Biochemist: The target is an SMI1/KNR4 family protein from Actinomycetes: MPISGPEVDSWIDEMSHLASQFVARFEVTYGFPPDEHYVSRVADSGGRNALATALGGAVARDLIDFYSRVAQVSLPDVGPGFFVDEAECVVEGLRGAQPTQVSSVSNRTIVVFGSDGGGALFAADCQTGEIVRLDGGSLVGNIYEAAESGVQVIARDVEGFMQFLYREMLRQTPADD

The starting minibinder is: MLLNERQFRHELRKFLREQGLSPLERQEIRRRHYEAQQKLLEENDGEVTREMFEEFLESIKKDIR

The predicted pose of the binder on its target:
């Protein structure tokens, strides 16, 4: 199901608000100044268009729709840290800077679009649209080789991944206490 | 002074930004050294000395061409 532009815009606003609250209390909570935490909007369609060209097909259409509005996510201190790369970096990943296949119990063709602070990768499965977290594997050429436990489906689609990040922000950002 | 995991990660992010590395290069270095980072913290009850952190950075510098 396609992600609507208003849904992504609302998500950006909500995530930005929570990030602002987290940062506002960071130094009192942890004793040193925070890094920037943000969800940023695109200035133009350049990154989205480059990604659409590089993907060349229908799988991960939701990712293209997401990048029509979102430039980047950087939440370095929320949980282990969560990062969603700019579309141009995703394209660099497809061109060799990231794995494009997972070799595990089940093989997957993937697009890496993010990571966490522990070095796990977030990727979209080109066949199913599922979002997987890749952890503990080895890179052999363009192949991420991992045990079954190193490949975890964390969302059914990009909308589910957006909700995953939102829940992580809520968990880490106490509301009006 | 002692650094807990959050401070360790903060200082590591700062170090990597200062090396002029691309975002993807920084991600790769963090990934390759994450197990060593966690082992170092675990062996020291979640807090490492500045000296231990600097030694860890020396090991990372080998991966920065």
């Amino acid at each position: 199901m396609p992600i609507s532009g208003p849904e992504v815009d609302s998500w950006i606003d909500e995530m930005s608000h929570l990030a602002s609250q987290f940062v506002a209390r960071f130094e009192v909570t942890y004793g040193f100044p925070p890094d920037e935490h943000y969800v940023s909007r695109v200035a133009d369609s350049g990154g989205r268009n480059a990604l659409a060209t590089a993907l060349g097909g229908a799988v991960a259409r939701d990712l293209i729709d997401f990048y029509s509005r979102v430039a980047q996510v950087s939440l370095p201190d929320v949980g282990p840290g969560f990062f969603v790369d700019e579309a141009e970096c995703v394209v660099e990943g497809l061109r060799g800077a990231q794995p494009t296949q997972v070799s595990s119990v089940s093989n997957r063709t993937i697009v890496v679009f993010g990571s966490d602070g522990g070095g796990a990768l977030f990727a979209a499965d080109c066949q199913t649209g599922e979002i997987v977290r890749l952890d503990g594997g080895s890179l052999v050429g363009n192949i991420y080789e991992a045990a079954e436990s190193g490949v975890q489906v964390i969302a059914r689609d990009v909308e589910g991944f957006m909700q995953f990040l939102y829940r992580e922000m809520l968990r880490q950002t106490p509301a009006d206490d | 002074m002692l650094l807990n995991e959050r401070q360790f990660r903060h200082e590591l992010r700062k170090f990597l930004r200062e090396q002029g590395l691309s975002p993807l290069e920084r991600q790769e270095i963090r990934r390759r050294h994450y197990e060593a980072q966690q082992k170092l913290l675990e062996e020291n009850d979640g807090e490492v000395t500045r000296e231990m952190f600097e030694e860890f950075l020396e090991s990372i510098k080998k991966d920065i061409r």

Where do they meet?

Structural biologist: Binder helix 1 lies against the target's aromatic F26, Y30 and F32 and acidic D35 and D77. Helix 2 covers target Q98, S115 and the glycines G117 to G119. Structures and outcomes alike are computed, not measured, with each effect drawn from a model's assessment of the interface.

Biochemist: What happens with binder substitutions H10S, Q27M and R30H?

Structural biologist: They are predicted to be severely damaging, with no reliable pose. Methionine cannot reproduce Q27's hydrogen bond to target Q98, a possible cause, though H10 also leaves its contact with target F32 to a smaller residue.

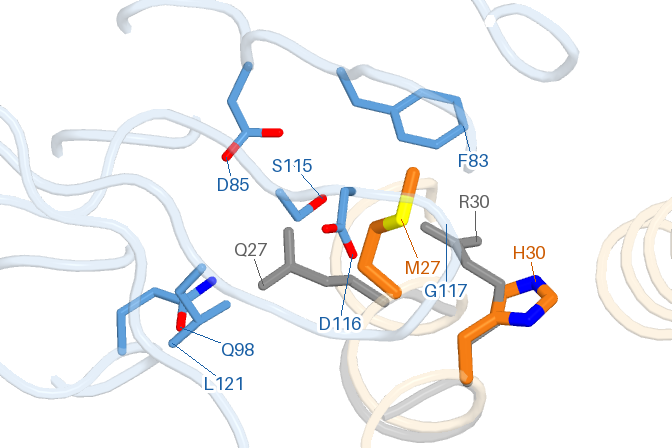
Q27M and R30H overlaid on the earlier pose near target Q98 and S115, with old side chains gray, new ones orange and target residues blue. These views use one predicted model apiece and draw its polar contacts as dashes; a bond that most other predictions lack is treated as absent in the text.

Biochemist: And R13K with Y34Q?

Structural biologist: Heavy damage is predicted, and placement becomes uncertain. In the start, R13 bridges target D35 and D77, while Y34 rests on target G118. Lysine may span those carboxylates less well.

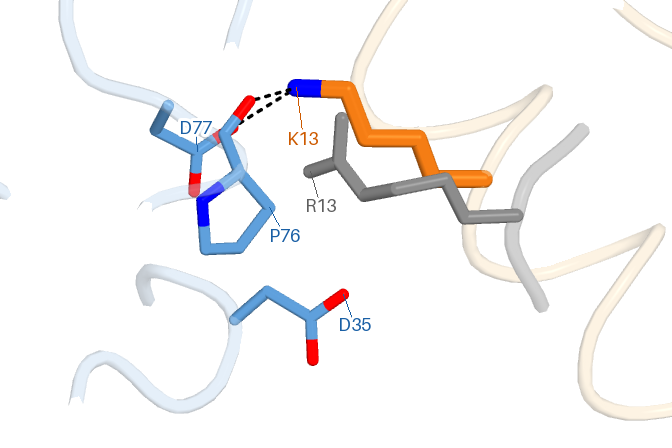
R13K beside target D35, P76 and D77.

Biochemist: How about L24Y and E28I?

Structural biologist: This candidate is predicted to be damaging. Unlike the glancing leucine, Y24 packs on target A97 and Q98 and hydrogen-bonds to A97's backbone, while I28 loses a faint touch on target L139. These contacts don't explain the decline.

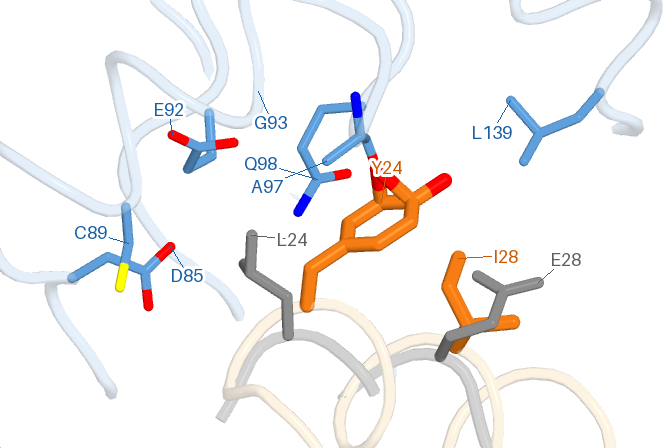
L24Y and E28I with target A97, Q98 and L139.

Biochemist: R9H, R17E and R31K?

Structural biologist: The prediction is damaging. Position 9 releases target G79 and P80, position 17 loses its salt bridge to target D35, and position 31 leaves target G119 and L139. The whole pose shifts.

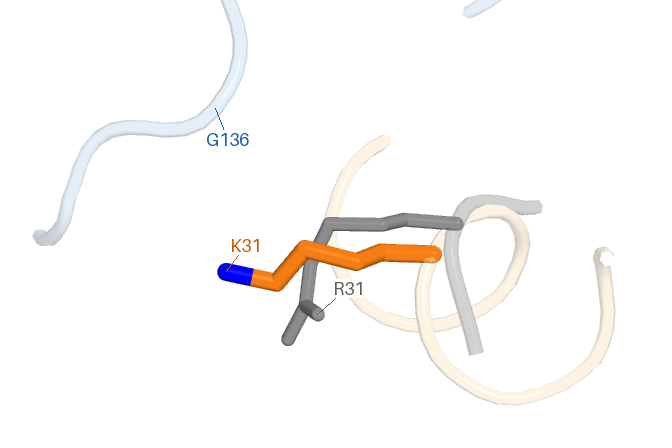
R31K near target G136, with the old binder overlaid on the new pose.

Biochemist: What about H10S, Q27R and R32K?

Structural biologist: They are predicted to be tolerated, so the start remains the running best. R27 trades target Q98 for a salt bridge to D85 and a hydrogen bond to S115, perhaps offset by binder R6 losing its bridge to target D77. S10 still meets target F32; position 32 stays unengaged.

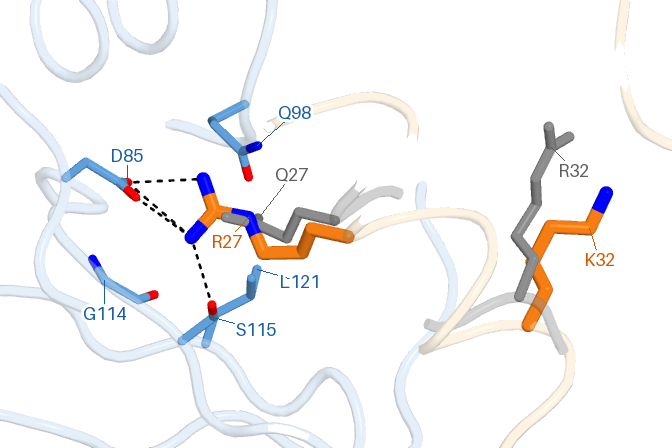
Q27R and R32K, with target D85, Q98 and S115.

Biochemist: L24Y with R31L?

Structural biologist: That is predicted to be severely damaging, leaving no dependable pose. Y24 retained one earlier, so suspicion falls on replacing R31, which lies against target G119 and L139.

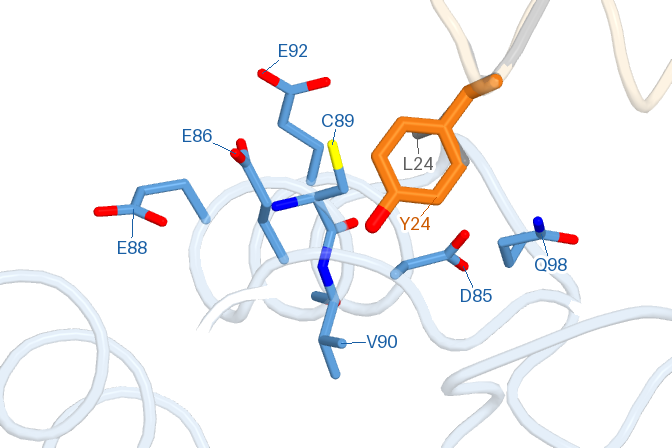
L24Y overlaid on the earlier pose near target C89, E92 and Q98.

Biochemist: R6A and E28Q?

Structural biologist: Severe damage is predicted, without a trustworthy pose. R6 packs against target F26, Y30 and F32 and hydrogen-bonds to Y30 and D77. Alanine lacks that reach and polarity, which probably matters more than changing the peripheral E28.

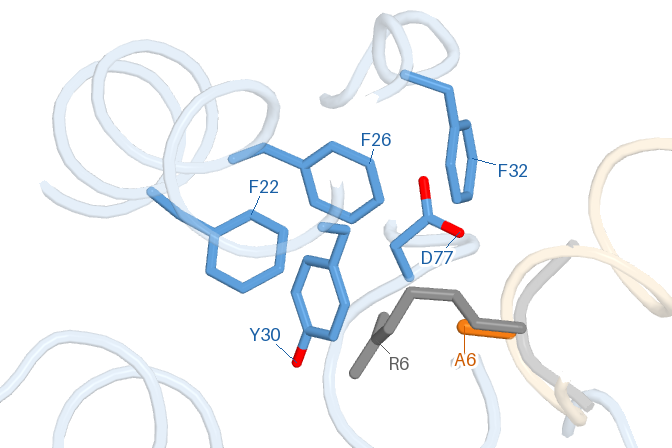
R6A among target F26, Y30, F32 and D77.

Biochemist: L24F, R26Q, Q27R and Y34N?

Structural biologist: These are predicted to be advantageous and give a new running best. F24's ring settles on target C89, A97 and Q98, which leucine only grazes, and R27 again engages target D85, S115 and L121. N34 keeps the target G118 contact; position 26 makes none. Binder R30 and R31 gain hydrogen bonds to the target backbone. Credit cannot be separated.

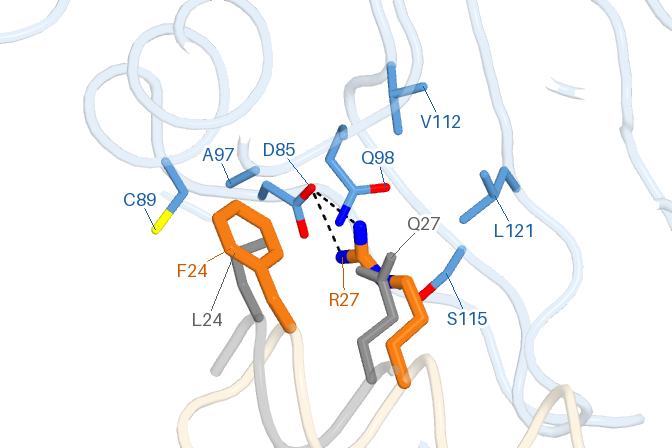
Q27R and L24F with target D85, C89, A97 and S115.

Biochemist: From there, R13H and R27Y?

Structural biologist: The pair is predicted to be tolerated but is not kept. Both positions lose their salt bridges, yet H13 packs on target P76 and F83, and Y27 on target G119 and L121. Ring packing may compensate.

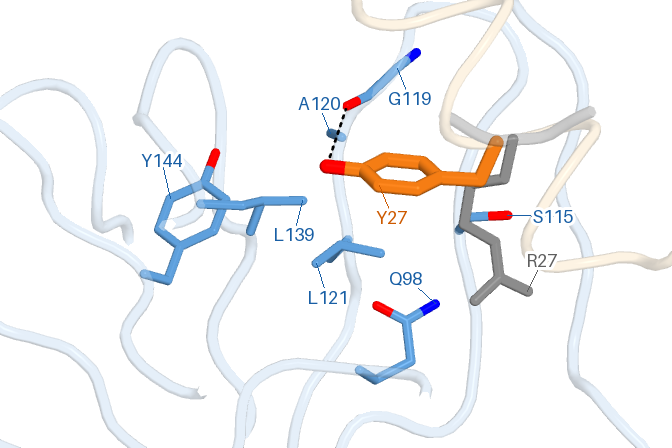
R27Y near target S115, G119 and L121.

Biochemist: R13L and F24K?

Structural biologist: Here the prediction is strongly damaging. L13 keeps target P76 but cannot pair with D35 or D77, and K24 only brushes target A97, giving up the ring's packing. Both helices lose contacts.

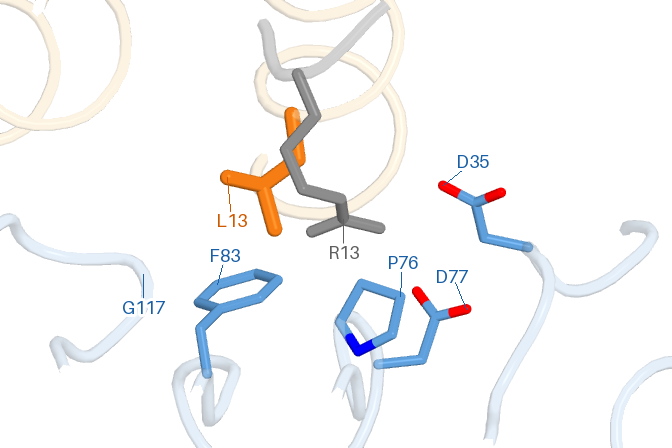
R13L beside target D35, P76 and D77.

Biochemist: What do R6M and R9L do?

Structural biologist: They are predicted to be highly damaging. M6 preserves the aromatic packing but loses the hydrogen bonds to target Y30 and D77's backbone, while L9 lets go of target G79 and P80. Hydrophobic contact alone seems insufficient here.

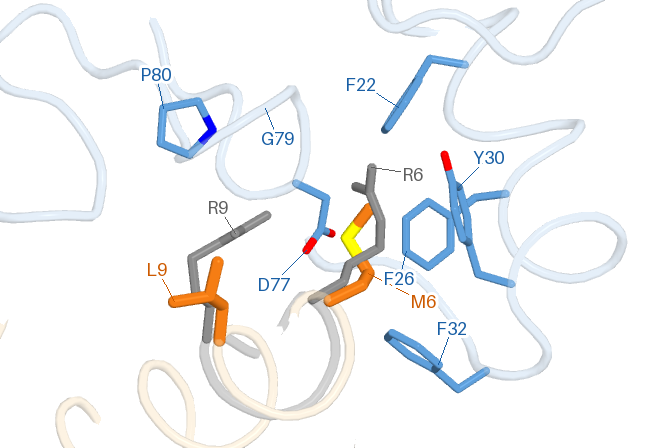
R6M and R9L with target Y30, F32, D77 and P80.

Biochemist: E28I and R30S?

Structural biologist: The predicted damage is large. Serine is apparently too short for R30's hydrogen bond to the target G117 backbone, and I28 leaves target L139. Binder R27 and R31 also lose some of their contacts.

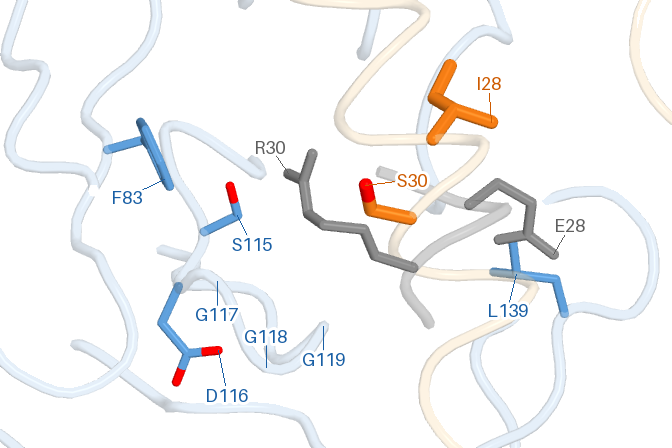
R30S and E28I near target G117 and L139.

Biochemist: R6Y, R17K and F24M?

Structural biologist: This set is predicted to be very damaging. Y6 keeps the aromatic contacts but loses the hydrogen bond to target D77's backbone. K17, though positive, misses target D35, and M24 gives up target C89.

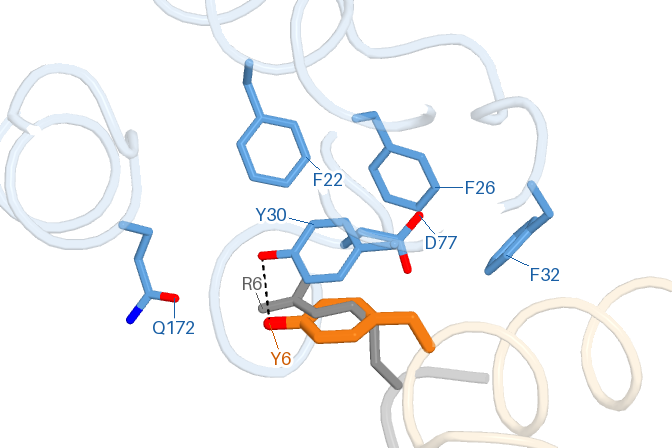
R6Y among target F26, Y30, F32 and D77.

Biochemist: Q7K and R30H?

Structural biologist: They are predicted to be advantageous, and both enter the running best. K7 packs on target F32, as glutamine does. H30 keeps the hydrogen bond to target G117 and adds packing on G118, where the absence of a side chain plausibly lets a ring lie close.

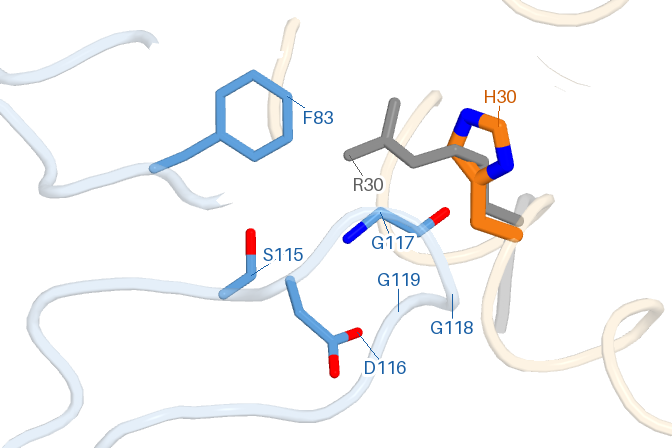
R30H beside target G117 and G118.

Biochemist: R13K, R17E and E28D?

Structural biologist: Major damage is predicted. K13 holds target D35 but loses D77 and the hydrogen bond to P76's backbone. E17 puts a negative charge beside D35, probably turning attraction into repulsion. D28 makes no lasting contact.

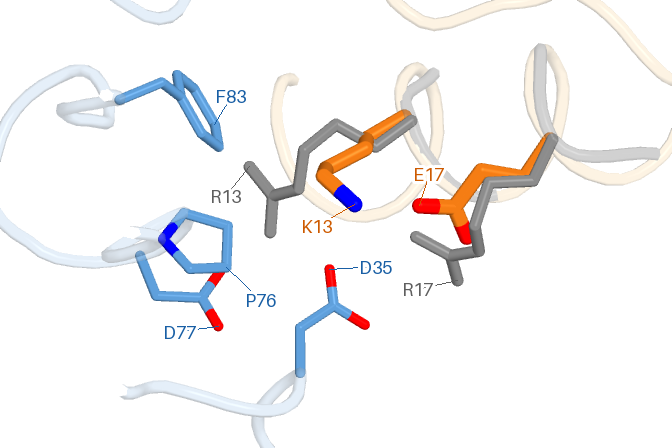
R13K and R17E near target D35, P76 and D77.

Biochemist: H10S, P23K and E28D?

Structural biologist: This candidate is predicted to be advantageous and becomes the running best. K23 adds a salt bridge to target D85 where proline makes no steady contact, a plausible source of the gain. S10 retains target F32, D28 still grazes target L139, and binder F24 now packs on target E92 too.

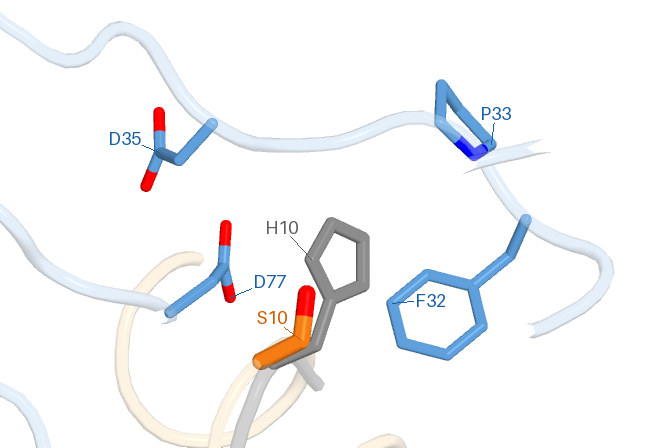
H10S near target F32 and D35.

Biochemist: S10A, R17N and R31L?

Structural biologist: They are predicted to be damaging. A10 still meets target F32, but neutral N17 loses target D35. L31 surrenders the packing on target G119 and L139 and cannot hydrogen-bond to G137's backbone.

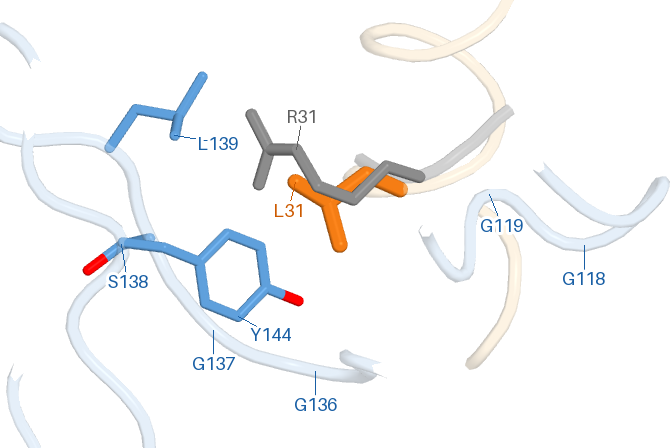
R31L near target G119, G137 and L139.

Biochemist: Which design is best overall?

Structural biologist: The one carrying Q7K, H10S, P23K, L24F, R26Q, Q27R, E28D, R30H and Y34N, with a confidently modelled interface predicted to be far better than the start's: MLLNERKFRSELRKFLREQGLSKFEQRDIHRRHNEAQQKLLEENDGEVTREMFEEFLESIKKDIR

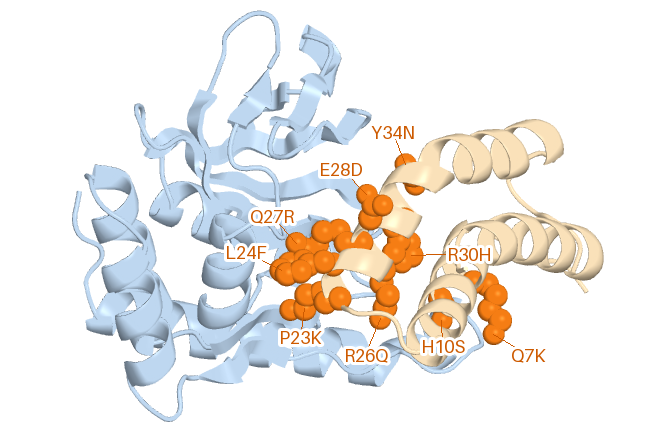
The final complex, with the target pale blue, the binder pale orange and substituted side chains as orange spheres.

Biochemist: So what does this target want?

Structural biologist: The predictions favor long, positive side chains that both pack and hydrogen-bond. On helix 1, that means R6 between the target's aromatics and D77, R9 at target P80, R13 spanning target D35 and D77, and R17 at D35. Position 10 accepts a small residue.

On helix 2, they favor K23 and R27 at target D85, phenylalanine at 24 over target C89, A97 and Q98, and H30 and R31 hydrogen-bonding to target backbone at G117 and G137. Rings at 13 and 27 are tolerated together.

Since substitutions come in groups, individual roles remain inferences. Still, the predictions argue against replacing R6, R9, R17 or R31, even with lysine at the latter two, against lysine or leucine at 13, against flexible chains at 24 or serine at 30, and against negative charge beside target D35.